# Minibinder design against a rhodanese-like domain

The starting design is a 63-residue minibinder that lays two helices and their adjoining loops against a rhodanese-like domain-containing protein from a Saprospiraceae bacterium. All structures and effects on binding here are computed predictions, not measurements.

Target sequence: MDSTCVIPRWQLLKQDLINLDADAFLQAVEQHKNAVLLDVRTKQEFDSGSLPGAKHLNYFSYSFLDELEQLDRSRTYFLFCRTGRRSVRAGILMKNWGFQKLVHLDGGLTALPKSLADL

Starting binder: QEDFEEFIKTEEDAEFIASFMEERLDFMLDFLKNGSPAARKKFKEIYKKIIAEAIEKYKKLKQ

A model of the two together, with the target as the first chain:
Amino acid sequence: MDSTCVIPRWQLLKQDLINLDADAFLQAVEQHKNAVLLDVRTKQEFDSGSLPGAKHLNYFSYSFLDELEQLDRSRTYFLFCRTGRRSVRAGILMKNWGFQKLVHLDGGLTALPKSLADL
Amino acid sequence: QEDFEEFIKTEEDAEFIASFMEERLDFMLDFLKNGSPAARKKFKEIYKKIIAEAIEKYKKLKQ
Repeated sequence: MDSTCVIPRWQLLKQDLINLDADAFLQAVEQHKNAVLLDVRTKQEFDSGSLPGAKHLNYFSYSFLDELEQLDRSRTYFLFCRTGRRSVRAGILMKNWGFQKLVHLDGGLTALPKSLADL
Repeated sequence: QEDFEEFIKTEEDAEFIASFMEERLDFMLDFLKNGSPAARKKFKEIYKKIIAEAIEKYKKLKQ
């Protein structure tokens, strides 16, 4: 605790989710054609570039929780943000609201290889 | 209604607001585990209030 191991709460909560590294995440997205790829960043961040096919749902939007309630909870959701902080929190909310198949991009967009420079 | 997106646009804005909420969100998880309609309505109200408070704090720091 008092050494170098001050772990932010969202990183502890991450353990309750299925986390994939960048290569595994992108492969899984390609294999699940009916899944929802969900970018929970701000609109400005989303407009500057996102993963192909991503749907936008801003974690900080006024209607965020109302929109989550409207989603089909049986579908698979691939969640990401820039670093993982927002997407882990979104994933925990969704899990507690009965979403069944949630996959998180560990490290967020910052974990992507530079070969995906179109982001 | 209220437009949080007018005040939370950049990566810097988002990181500040997210870090402020980090300390407050554990309280909110218990509301979700109950699952009743009333608890969910109350959770949504608290969630929006926490973001609004974080925006107000952030505005003061930027002045």

Binder Phe4, Ile8, Ile17, Met21 and Ile51 gather around target Phe60. Acidic side chains on helix 1 and the central loop meet target Arg9, Arg82, Arg85 and Arg89. Helix 2 covers target Leu65 and pairs its lysines with target Asp66 and Glu69. Each round edits the current lead, initially this starting binder.

## Helix 1 and the central loop

In round 1, once Glu11 to Leu and Ala18 to Leu are introduced, the predicted interaction weakens. Leu18 reaches target Tyr59, Phe60 and Arg86 as well as Arg85, but Leu11 gives up the salt bridge to target Arg82, and binder Glu15 loses its bridge to Arg85. The lost pairings may outweigh the added packing. Neither edit is kept.

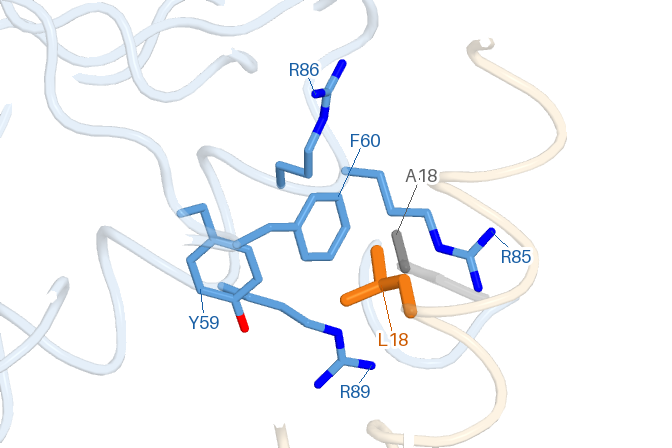
Ala18 to Leu beside target Tyr59, Phe60, Arg85 and Arg86, with the old side chain gray, the new one orange and target residues blue. The close-ups each come from a single predicted structure, whose polar contacts are dashed; a bond that most other predictions lack is treated as absent in the text.

In round 2, given Ala14 to Arg and Leu29 to Glu, predicted binding rises sharply. Where alanine hardly reached the target, Arg14 lies against target Phe60 and forms a salt bridge with Glu45, despite nearby Arg82 and Arg86. Glu29 trades packing on target Ile92 for a bridge to Arg9. Either new charge pair could contribute, and this becomes the current lead.

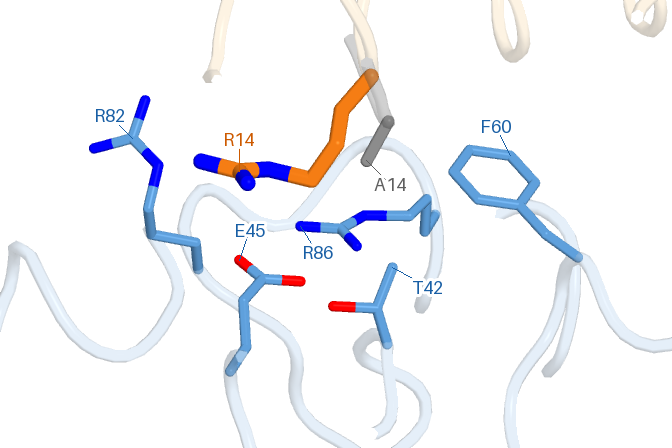
Ala14 to Arg among target Glu45, Phe60, Arg82 and Arg86.

## The central loop and helix 2

If the binder undergoes Asp26 to Arg and Ile51 to Leu in round 3, its complex is expected to form about as readily. Arg26 forfeits the bridges to target Arg9 and Arg89, while Leu51 stays on target Phe60 and Tyr62 and adds Ser61. New hydrogen bonds from the loop backbone to target Asn96 may compensate. The current lead stays.

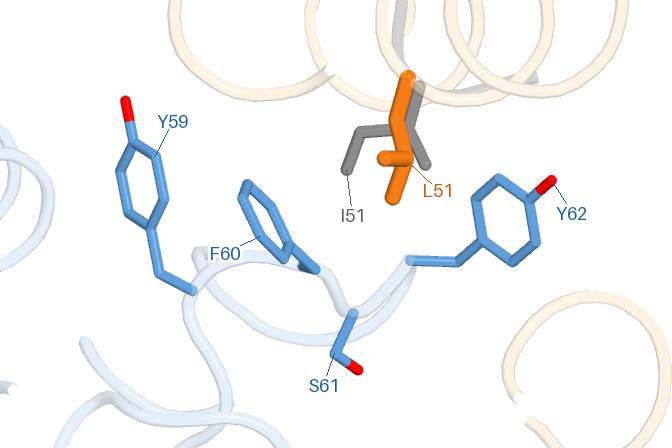
Ile51 to Leu against target Phe60, Ser61 and Tyr62.

With Asp26 to Arg and Arg40 to Lys in round 4, the binder is predicted to hold the target more loosely. Arg26 again loses its bridges. Lys40 still touches target Trp97 but lacks arginine's hydrogen bond to that residue's backbone. The combined losses may explain the decline, and both edits are dropped.

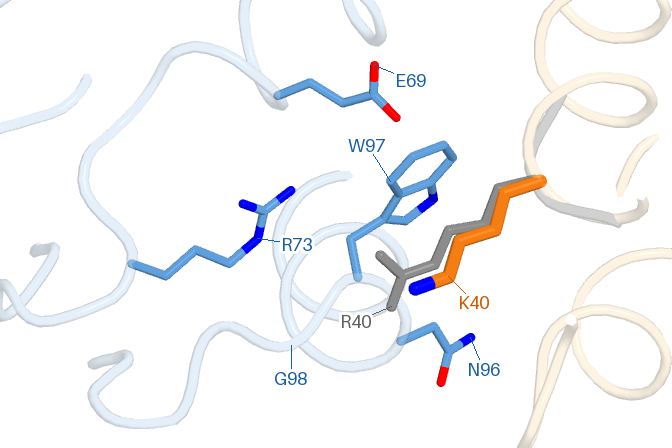
Arg40 to Lys near target Glu69, Arg73 and Trp97.

## Around target Phe60 and Asn96

The computed call for round 5, Phe4 to Pro and Ala18 to Leu, is that binding is up. Pro4 keeps target Tyr62 but leaves Phe60, while Leu18 extends alanine's contacts to target Tyr59 and Arg86. Leucine plausibly fills this space better, here with binder Glu11 intact, though its effect cannot be separated from proline's. Both edits carry forward.

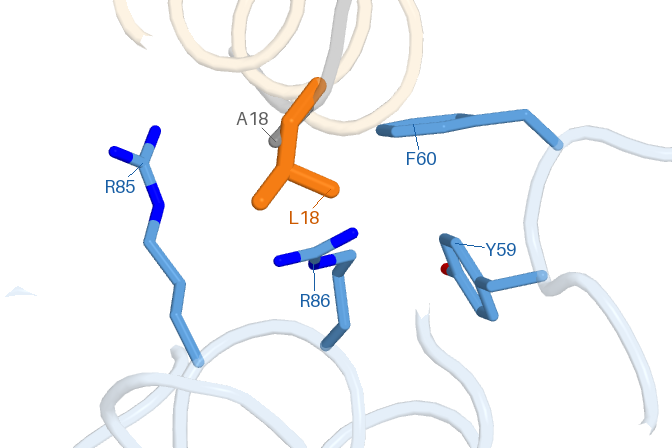
Ala18 to Leu amid target Tyr59, Phe60, Arg85 and Arg86.

In round 6, modelled binding by the Leu18 to Ala and Glu29 to Gln variant resembles that of the current lead, which stays. Ala18 touches only target Phe60 and Arg89. Gln29 hydrogen-bonds to target Asn96 but loses the bridges to Arg9 and Arg89. This suggests that neither replaced residue is essential.

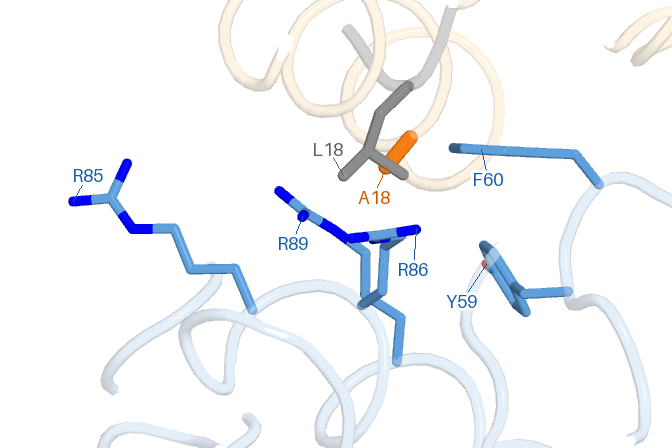
Leu18 to Ala near target Tyr59, Phe60, Arg85 and Arg89.

Once round 7 introduces Glu11 to Asn and Lys33 to Gln, the predicted interaction is essentially unaltered. Asn11 loses the bridge to target Arg82, and Gln33 rests on target Asn96 as lysine did. That bridge alone therefore seems unlikely to explain round 1. Neither edit is kept.

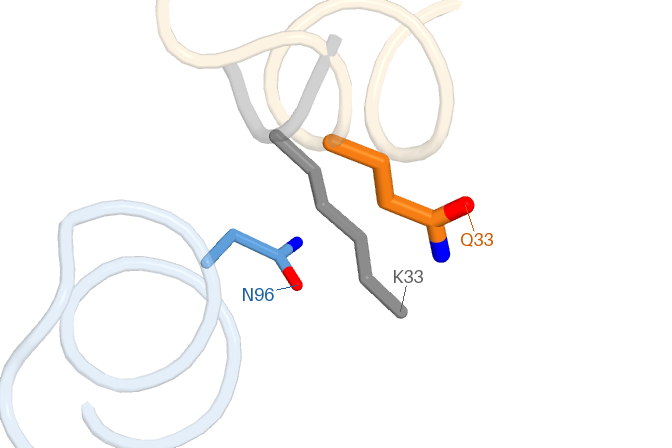
Lys33 to Gln beside target Asn96.

## Charged and aromatic contacts across the interface

In round 8, given Lys48 to Arg and Ala52 to Gly, predicted binding stays level. Arg48 preserves the contact with target Tyr62 and the bridge to Asp66, as suits another long, positive side chain. Gly52 mostly withdraws from Tyr62 at no apparent cost. The current lead stands.

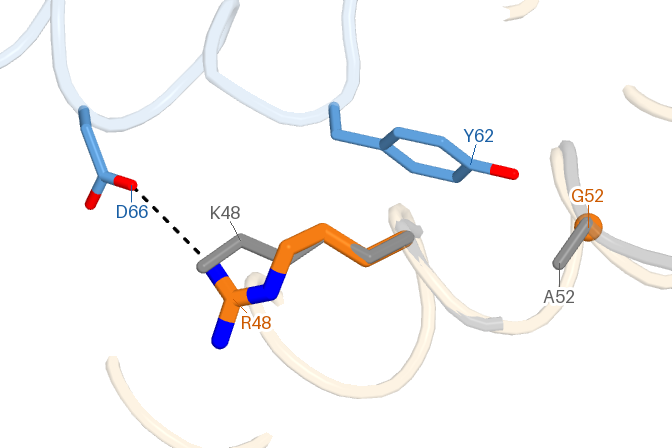
Lys48 to Arg and Ala52 to Gly near target Tyr62 and Asp66.

If the binder takes Arg14 to Glu and Lys48 to Glu in round 9, the complex is expected to form as readily as before. Glu14 still lies on target Phe60 but switches salt-bridge partners from Glu45 to Arg82 and Arg86, so this mixed patch appears to accept either charge. Glu48 keeps target Tyr62 and loses Asp66. Neither edit is adopted.

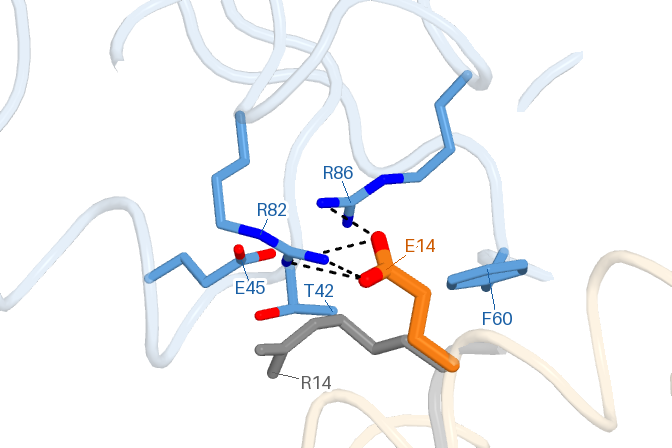
Arg14 to Glu among target Glu45, Phe60, Arg82 and Arg86.

With Tyr47 to Val and Lys48 to Phe, the round 10 design is predicted to bind much like the current lead, which remains. Val47 retains target Leu65 but loses Phe64 and the hydrogen bond to Tyr59's backbone. Phe48 holds target Tyr62 without bridging to Asp66. Both polar links look dispensable, although a new bridge from binder Arg40 to target Glu69 may compensate.

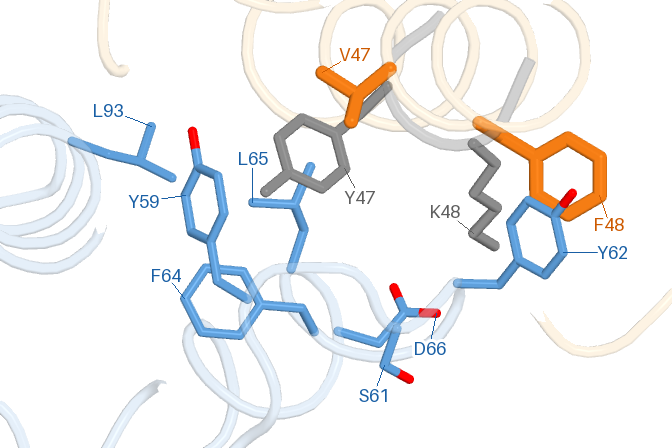
Tyr47 to Val and Lys48 to Phe near target Tyr59, Tyr62, Leu65 and Asp66.

For round 11, Asp26 to Ser and Phe27 to Asp, the computed call is flat. Ser26 loses the bridge to target Arg89 and only grazes Arg9, while Asp27 leaves Arg9 and finds no lasting partner. This stretch of loop seems tolerant, but the edits are not kept.

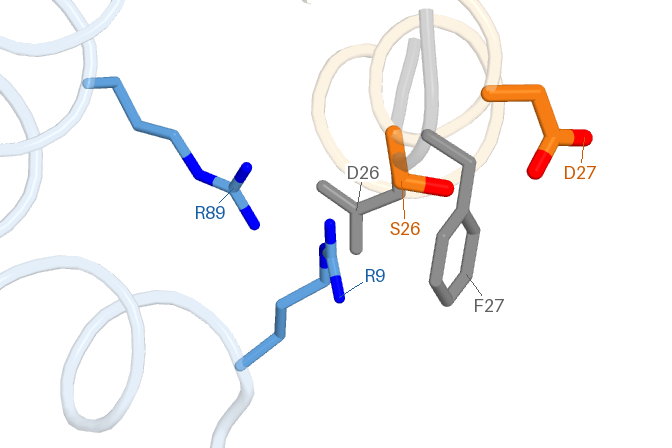
Asp26 to Ser and Phe27 to Asp near target Arg9 and Arg89.

In round 12, predicted binding by the Glu11 to Asp and Lys44 to Val variant roughly matches that of the current lead, which stays. The shorter Asp11 still pairs with target Arg82. Val44 sheds the bridges to target Asp66 and Glu69 yet keeps Leu65 and Trp97, suggesting that packing matters more than charge here.

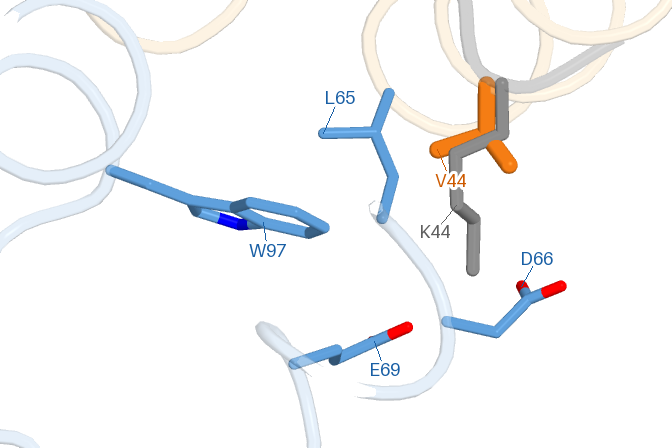
Lys44 to Val near target Leu65, Asp66, Glu69 and Trp97.

## The target's arginines and neighbouring hydrophobic patch

Once Glu22 to Lys and Ile51 to Val are introduced in round 13, the modelled interaction weakens greatly. Glu22 bridged target Arg85 and Arg89, whereas lysine loses both links and is probably repelled. The smaller Val51 keeps target Tyr62 but no longer reaches Phe60. Both edits may hurt, and both are dropped.

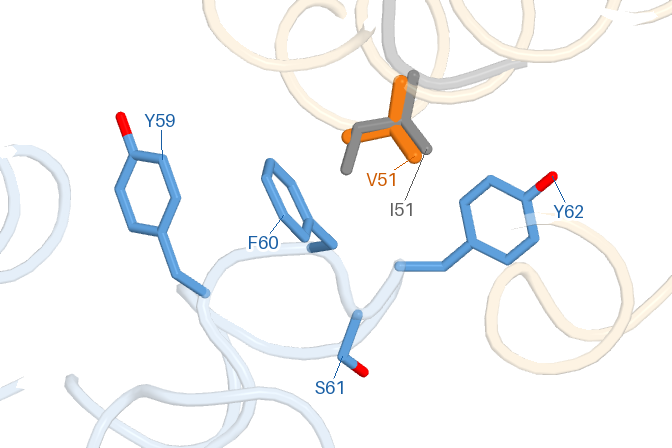
Ile51 to Val beside target Phe60, Ser61 and Tyr62.

In round 14, given Glu2 to Leu and Tyr47 to Phe, predicted binding rises. Leu2 hydrogen-bonds through its backbone to target Tyr62, which glutamate only brushed. Lacking the hydroxyl, Phe47 exchanges the hydrogen bond to target Tyr59 for packing against it, and keeps Phe64 and Leu65. A plain ring may suit this hydrophobic patch, though either edit could be responsible. This becomes the current lead.

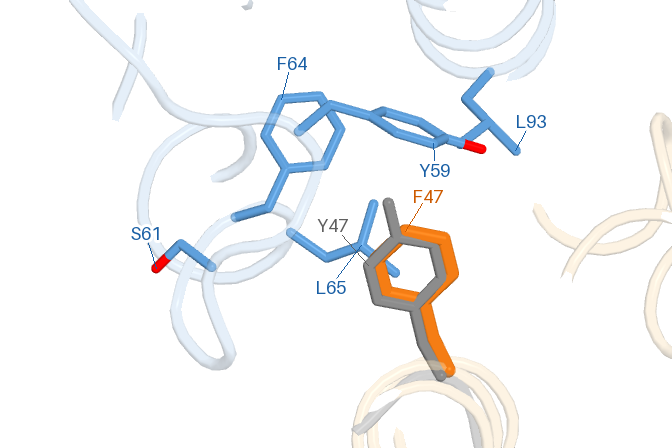
Tyr47 to Phe against target Tyr59, Phe64 and Leu65.

If the binder undergoes Glu22 to Leu and Lys48 to Arg in round 15, its complex is expected to form less readily. Leu22 touches target Arg89 but cannot form salt bridges with it or Arg85. Arg48 keeps lysine's contacts, as in round 8, so the missing acid is the likelier cause. Neither edit is kept.

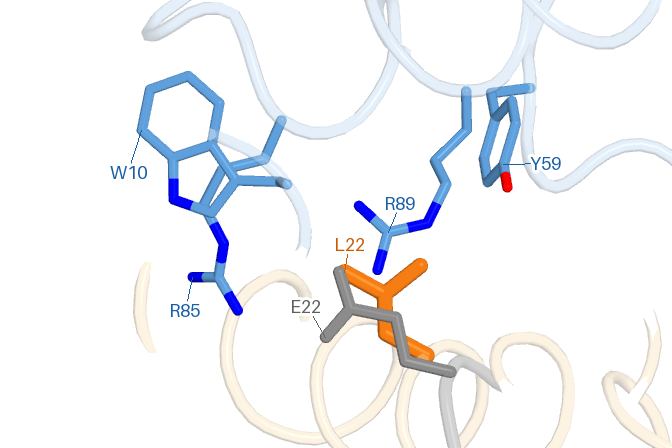
Glu22 to Leu near target Trp10, Arg85 and Arg89.

With Phe43 to Ser and Ile51 to Tyr in round 16, the design is predicted to bind more loosely. Small, polar Ser43 loses the ring's packing against target Leu65 and Leu93. Tyr51 adds a hydrogen bond to target Phe60's backbone, but binder Leu2, Pro4 and Met21 lose contacts nearby. Lost hydrophobic cover, crowding by tyrosine or both may be responsible. The edits are dropped.

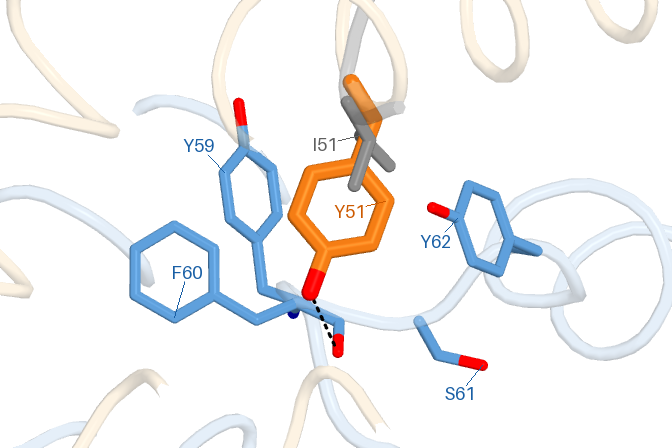
Ile51 to Tyr against target Phe60, Ser61 and Tyr62.

## The whole interface

The best design comes from round 14 and is predicted to bind far better than the start, with a confidently modelled interface. It carries Glu2 to Leu, Phe4 to Pro, Ala14 to Arg, Ala18 to Leu, Leu29 to Glu and Tyr47 to Phe.

Final binder: QLDPEEFIKTEEDREFILSFMEERLDFMEDFLKNGSPAARKKFKEIFKKIIAEAIEKYKKLKQ

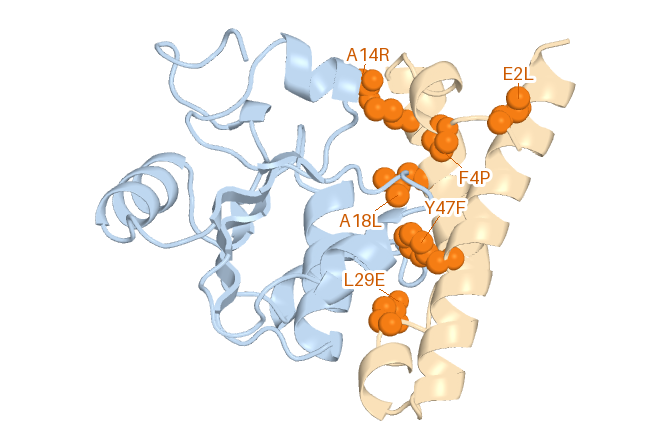
The final complex, with the target pale blue, the binder pale orange and side chains that differ from the start as orange spheres.

The predictions favor hydrophobic cover over target Tyr59, Phe60, Tyr62, Leu65 and Leu93, supplied by binder Pro4, Ile8, Ile17, Leu18, Met21, Phe43, Phe47 and Ile51. The clearest charge preference is for an acid at binder position 22, facing target Arg85 and Arg89. They also favor a long side chain of either charge at binder position 14, and Glu or Gln at 29. Salt bridges from binder positions 11, 26, 44 and 48 appear more negotiable.

Because the edits come in pairs, each preference is an inference. On that basis, the binder changes to avoid are a positive or hydrophobic residue at 22 and, more tentatively, Ser at 43, Val or Tyr at 51, Leu at 11 and Lys at 40.